# Reshaping a nanobody against a tail terminator

The starting design is a 113-residue nanobody with no settled position on its target, a tail terminator from Paraburkholderia (possibly one domain of it). Every structure here is a prediction, and every outcome is inferred from those structures rather than measured.

Target: MTTPFDDVLDAFEQAARSVPGFNGHAWVEREEKIDREEMPAALILPGEMVPVDLGGDTTAMNFIVKVLVFIGGERPSRRFYPLAADLHQELTWNVALQRLLAELPAPAMGEAEYDNHDGFTGIFQIRYALRLPVERSNISQPA

Starting nanobody: DVQLVESGGGLVQPGGSLRLSCAASESDFSSYSWAWYRQGPGEQRELVAVILSYGSTNYADSVKGRFTISRDNAKNMVYLLMSNLRPEDTAVYYCNRGPRGPWGQGTQVTVSS

Here is the predicted structure of the unmutated complex.
Amino acid sequence: MTTPFDDVLDAFEQAARSVPGFNGHAWVEREEKIDREEMPAALILPGEMVPVDLGGDTTAMNFIVKVLVFIGGERPSRRFYPLAADLHQELTWNVALQRLLAELPAPAMGEAEYDNHDGFTGIFQIRYALRLPVERSNISQPA
Amino acid sequence: DVQLVESGGGLVQPGGSLRLSCAASESDFSSYSWAWYRQGPGEQRELVAVILSYGSTNYADSVKGRFTISRDNAKNMVYLLMSNLRPEDTAVYYCNRGPRGPWGQGTQVTVSS
């Protein structure tokens, strides 16, 4: 049995795996180090969940999803923005997310981090502040 | 409480153009993505075009190259410029910031010779 939050994370994973530039290298909460040969890669992490009372029969949850994009090699920032655009397109048109979310997903970019311990890697954060409707009453369908 | 008023629809011949407008009563309008949806007879409502808060746009494959979404944050307005219209574009068009409502009345677009 999965929660709506698990379903959101799974839909993000599916959307990221549909971005050709990731070549299927996208995971929810992967613990193992991402290898150079798996880059560009996306790591999908849950963030804060906060209930929001909208009044009436409808309530919502604010749910933060973070996507970390790992890009090895030269000029990772140059290669990031096309990947981010492709990811956002996949998320926007994802059927599961359209059923789950109250609002269209909107990214906010975080700071980029760079690591050159095992070769040059850029790590780029995209934050999605999502709103999931939940029905407070069991009498009617969500609006 | 969001109120949405769509306008600009009408009857047009194939190949014609229309410009739809959406007035949104949303105090935080500029922080949201906005979209146009459409619903043809007996069909489910489908997403047509999206414009992000910072201006990037995405389109359904069926309208790409023919439709242009835009926004005016100062007026709380969303627009859809439709060009080279086809009979398949006949639908009630709705604006919204998400797929689940609330919905306005919509504006009917009919493309017929």

Residues are numbered sequentially along each chain, not by an antibody scheme. Each mutant is built on and compared with the template, the best design so far.

## G98K

Is the binder predicted to be weaker or stronger with G98K? Weaker. A flexible CDR3 glycine becomes a long, positive lysine, but neither version docks convincingly, so contacts can't say why.

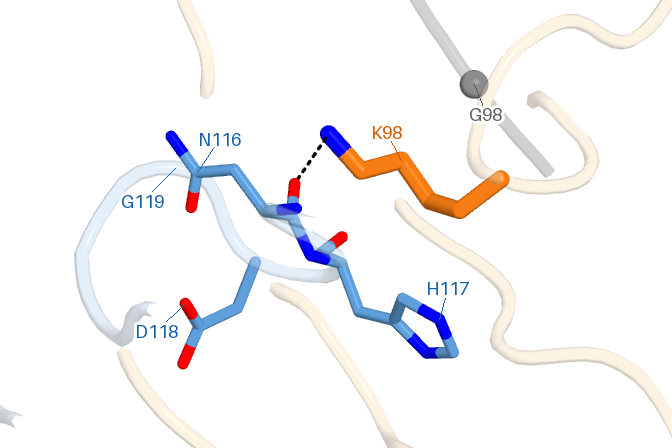
G98K near target N116 to G119, with the old binder overlaid on the new pose (old side chain gray, new orange, target blue). In every panel, a dashed line is a polar contact in that particular model; a bond that most other predictions lack is treated as absent in the text.

## S33N

What is the predicted consequence of S33N for binding? Decline. The larger amide in CDR1 leaves the nanobody still without a reliable pose.

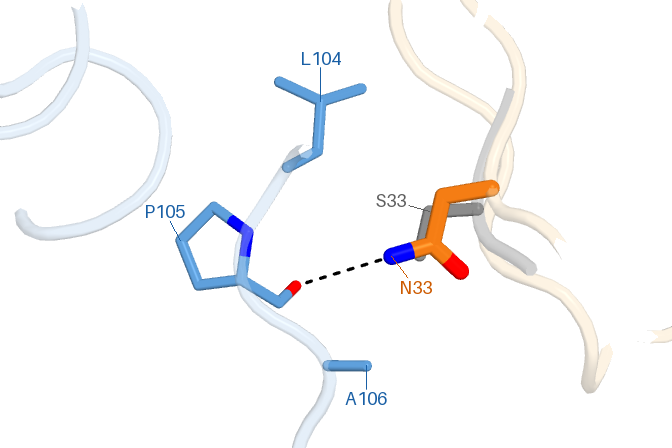
S33N beside target L104, P105 and A106.

## Y54F, R97D and R100F

Is modelled binding tighter or looser after Y54F, R97D and R100F? Looser. CDR2 loses a hydroxyl, while CDR3 trades two positive charges for an acid and a ring. No clear interface emerges to apportion blame.

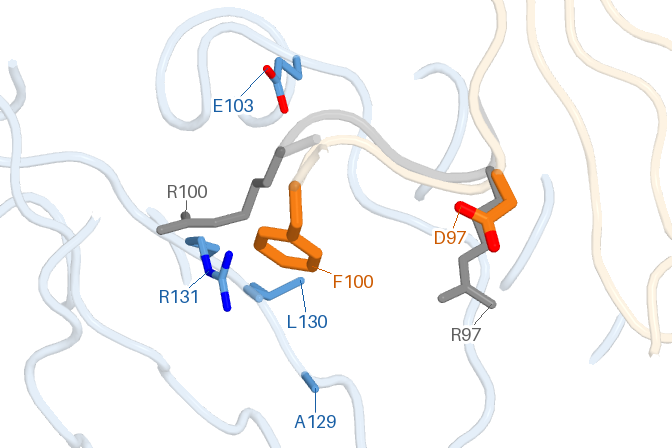
R97D and R100F near target E103 and R131, with the old binder overlaid on the new pose.

## P99S

What does P99S do to predicted affinity? Raises it. The nanobody now docks convincingly, with its CDR3 S99 hydrogen-bonding to and resting against Q98 on a target helix. Serine supplies a hydroxyl and frees the backbone from proline's ring, and either may help. This mutant becomes the template.

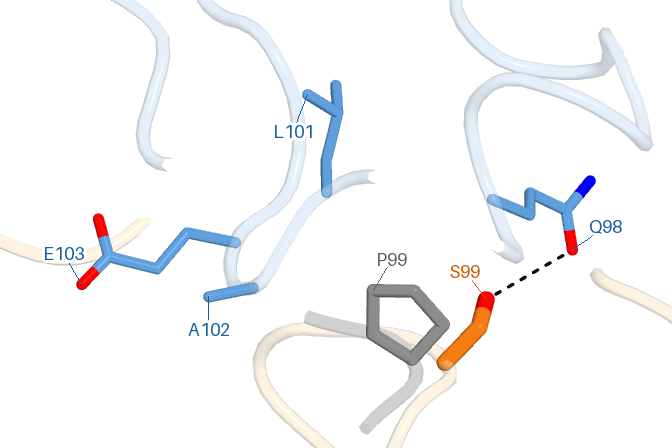
P99S with target Q98, L101, A102 and E103.

## S99R

Should we expect weaker or stronger binding with S99R? Much weaker. The serine that met target Q98 is gone, and so is the reliable pose. Arginine may be too long for this spot.

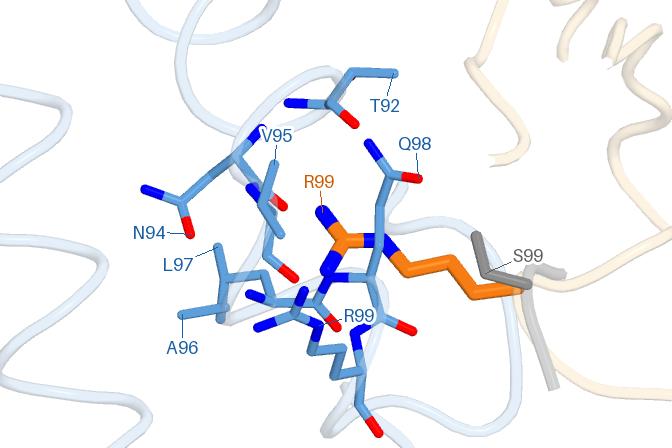
S99R overlaid on the earlier pose, near target T92, Q98 and R99.

## R100F

What verdict sums up the predicted effect of R100F on binding? Decline, and a steep one. The binder's R100, in CDR3, hydrogen-bonds to the backbone of target R99 and A143 and leans on P133. Phenylalanine cannot make those bonds, and the docking becomes uncertain.

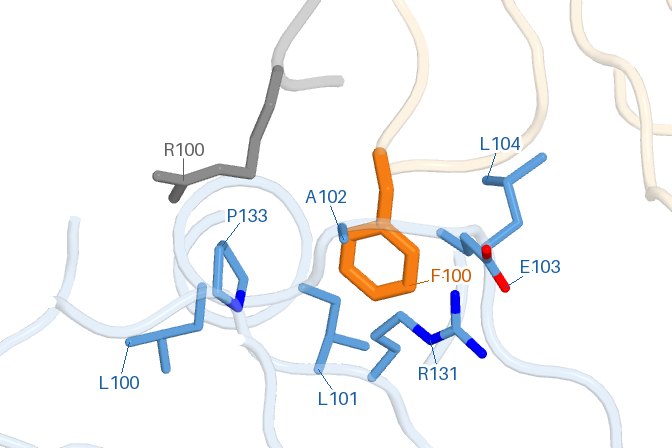
R100F overlaid on the earlier pose, near target L101 and P133.

## S33A

Does the prediction come out tighter or looser after S33A? Tighter. Both side chains sit against L104 in a target loop. Alanine may suit that greasy neighbor a little better, though the contact itself is unchanged. The template now carries P99S and S33A.

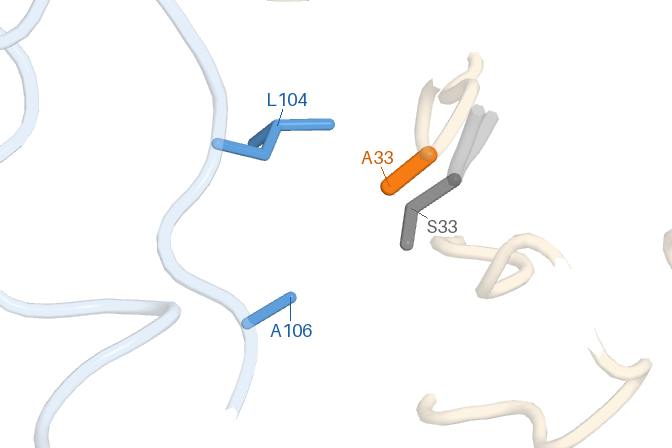
S33A with target L104 and A106.

## A33G, Y54D and R97K

How does computed affinity respond to A33G, Y54D and R97K? It drops sharply, and no dependable pose remains. Glycine removes the methyl touching target L104, and aspartate adds charge at a position with no steady contact. Lysine keeps the charge of binder R97, which forms a salt bridge with target E103, but alters its reach. Any of these could be responsible.

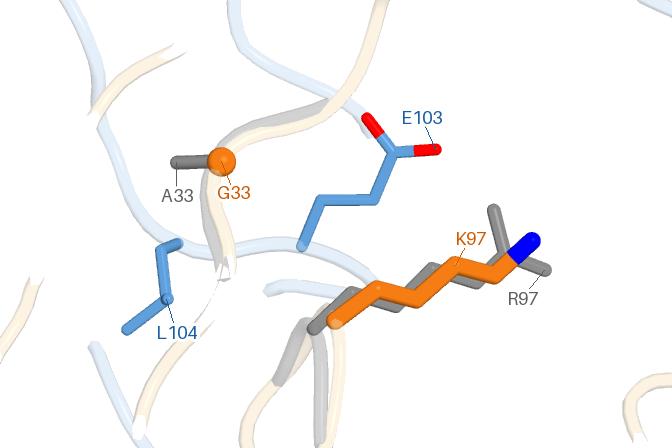
A33G and R97K overlaid on the earlier pose, beside target E103 and L104.

## A33S, S99R and R100Y

Weaker or stronger, by prediction, with A33S, S99R and R100Y? Far weaker, with no settled docking. The mutant gives up both the serine that bonds to target Q98 and the arginine that bonds to the target backbone. S99R was already costly alone, though the changes can't be separated here.

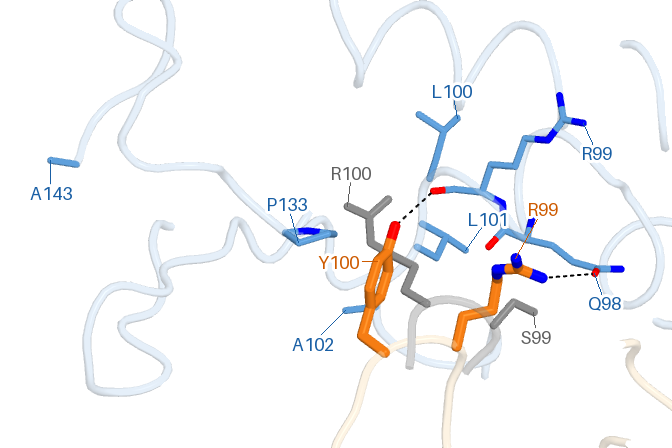
S99R and R100Y near target Q98, P133 and A143.

## Y59N, G98R and S99G

What do Y59N, G98R and S99G mean for modelled binding? Decline, by a wide margin. In the template, CDR2's Y59 bonds through its backbone to target Q89, G98 grazes target A102 to L104, and S99 meets target Q98. The mutant has no trustworthy pose, perhaps because arginine crowds the target loop or because the serine is missed.

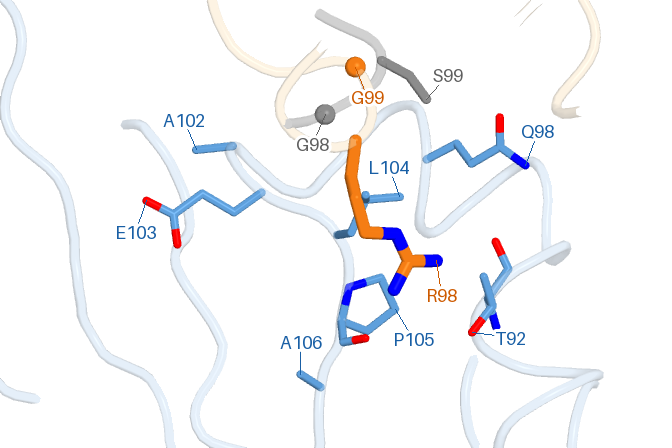
G98R and S99G overlaid on the earlier pose, near target Q98 and A102 to L104.

## R100L

Is binding expected to be tighter or looser after R100L? Much looser. Leucine nestles against target L101 and P133 but forfeits arginine's hydrogen bonds. Others vanish too: binder L47 to target W93, Y59 to target Q89, and S99 to target Q98. The local packing looks reasonable, yet the wider interface seems to slip.

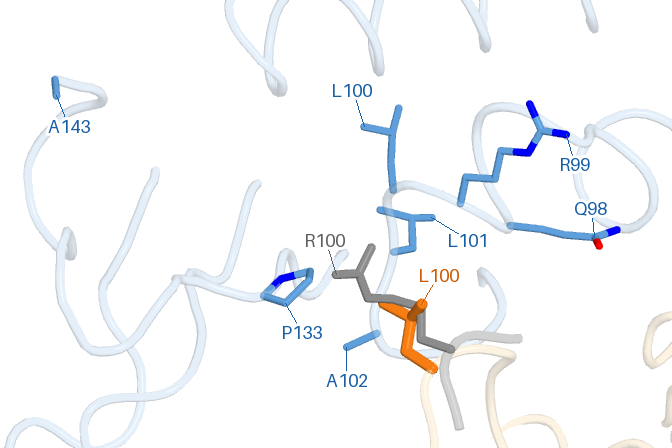
R100L near target R99, L101, P133 and A143.

## R97N

What happens to predicted affinity with R97N? It falls steeply. Binder R97 pairs its charge with target E103 and forms a backbone-to-backbone hydrogen bond with L104. With the short, neutral asparagine, the nanobody sits differently and this residue only brushes target W93. That suggests the arginine anchors the pose.

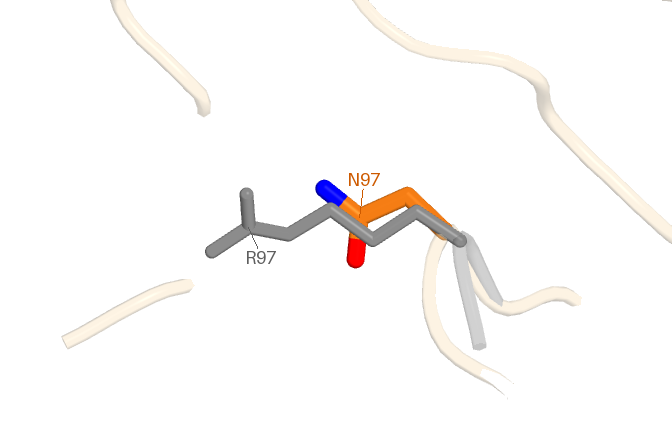
R97N with the old binder overlaid on the new pose, and no target residue close enough to draw.

## Y32I, A33S and Y59E

Do Y32I, A33S and Y59E make a weaker or stronger binder in the model? Much weaker. Isoleucine loses the tyrosine's contact with target E103, and S33 only skims target L104. E59 lacks the backbone bond to target Q89 and just grazes W93. Both CDR1 and CDR2 lose grip, with no single change isolated.

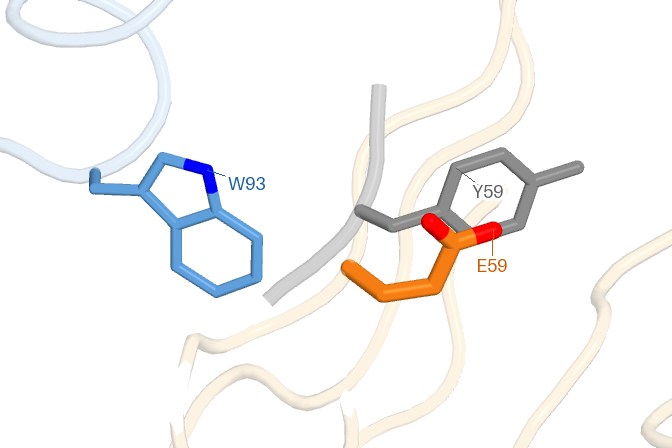
Y59E beside target W93.

## Y54S

Which word describes the computed effect of Y54S on binding? Decline, and a large one. Neither residue at this CDR2 position touches the target steadily, though binder R100 loses its bond to target A143. Local contacts don't explain the drop; an effect on loop shape is possible.

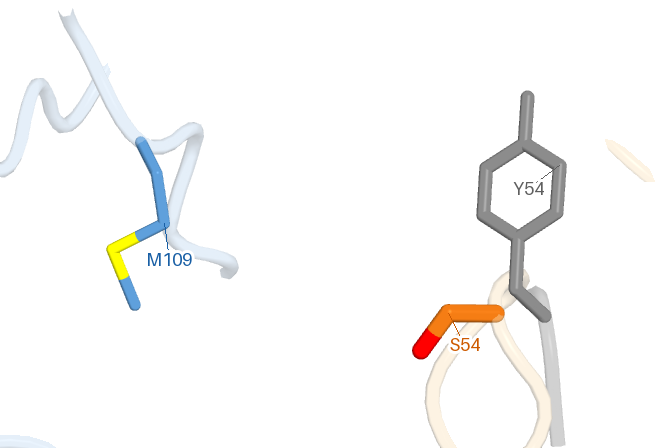
Y54S with target M109.

## Y32L, N58G and R100H

Tighter or looser predicted binding after Y32L, N58G and R100H? Far looser, with no reliable pose. The changes remove the ring lying on target E103, the CDR2 side chain against target W93, and the arginine reaching the target backbone. Their individual costs are unknown.

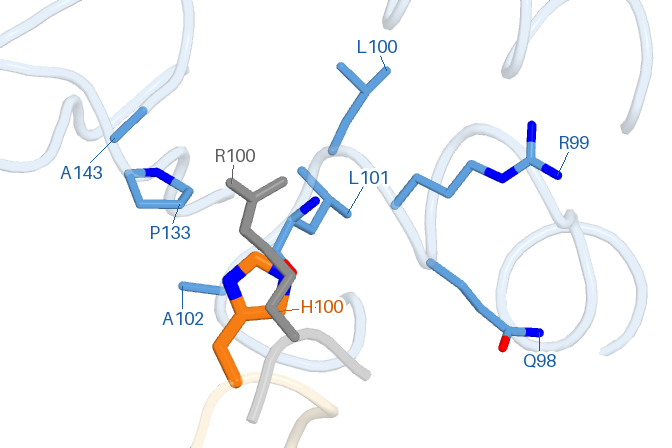
R100H near target R99, P133 and A143.

## A33S, Y54P and R100L

What do A33S, Y54P and R100L do to expected affinity? Raise it. S33 still rests on target L104, and P54, like the tyrosine, makes no steady contact. The binder's L100 trades arginine's hydrogen bonds for packing against target R99, L101, A102 and P133.

R100L alone fared badly on this same template, so its companions evidently matter. Proline might stiffen CDR2 helpfully, but nothing separates its effect from that of A33S. This mutant becomes the template.

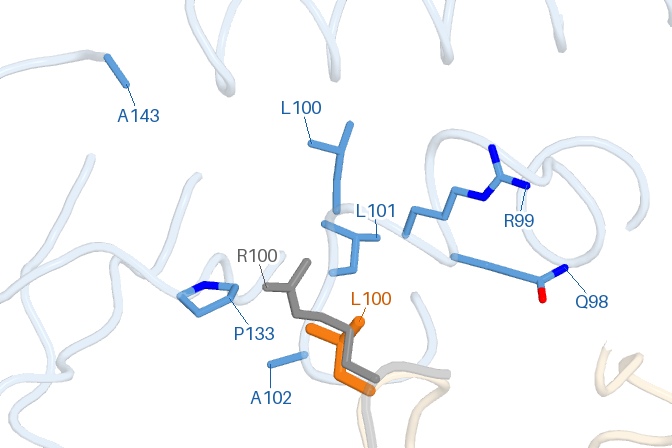
R100L among target R99, L101, A102 and P133.

## L52A, R97N and L100T

Is the predicted binder weaker or stronger with L52A, R97N and L100T? Much weaker, and no longer convincingly docked. The changes shorten the CDR2 leucine on target H88, remove the partner for target E103, and put a smaller, polar residue against target L101 and P133. R97N was damaging by itself earlier and may be so here.

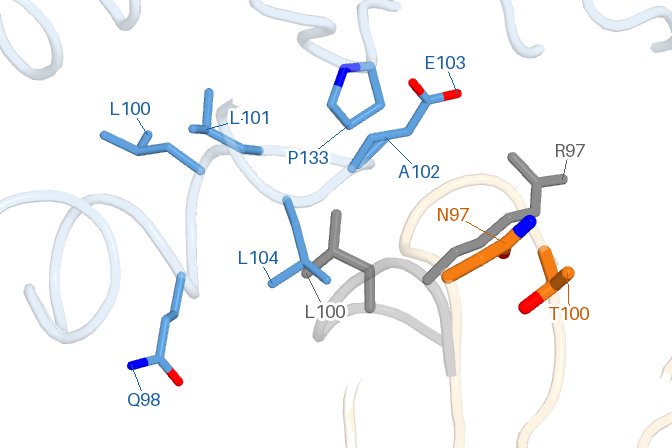
R97N and L100T overlaid on the earlier pose, near target L101, E103 and P133.

## What the target wants

The best design carries Y54P, P99S and R100L, with position 33 back to serine. It is predicted to bind far better than the start, through a confidently modelled interface.

Final nanobody: DVQLVESGGGLVQPGGSLRLSCAASESDFSSYSWAWYRQGPGEQRELVAVILSPGSTNYADSVKGRFTISRDNAKNMVYLLMSNLRPEDTAVYYCNRGSLGPWGQGTQVTVSS

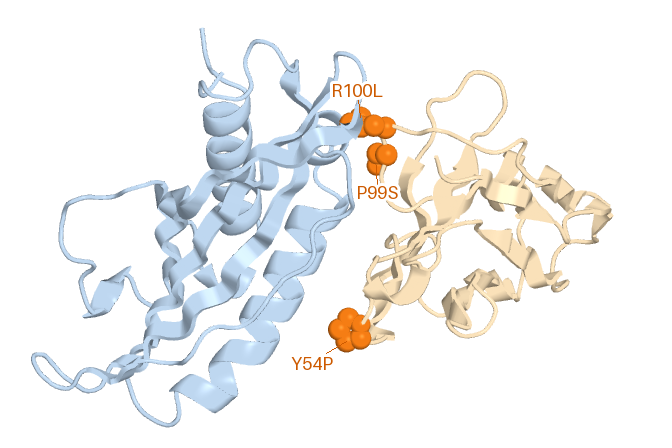
The final complex, with the target pale blue, the binder pale orange and side chains that differ from the start as orange spheres.

The predictions favor a binder that grips two neighboring surfaces. On the target's helical face, framework L47 and A60 and CDR2's V50 and N58 surround target W93. Binder L52 rests on target H88, while N58 and the Y59 backbone hydrogen-bond to target Q89. Most of these supports were never changed alone, so their individual worth is uncertain.

Along the target's loop, the predictions favor arginine at binder position 97 to pair with E103, tyrosine at 32 to lie against that glutamate, and a small alanine or serine at 33 beside L104. Binder position 99 does best with serine against target Q98. At binder position 100, arginine can bond to the target backbone, while leucine packs against target L101 and P133 but is favored only alongside S33 and P54.

The changes to avoid, by these predictions, are losing the binder's R97, long side chains at 98 or 99, and aromatic rings at 100. Position 54 also calls for care, since replacing its tyrosine with serine is costly even though neither holds a steady contact with the target.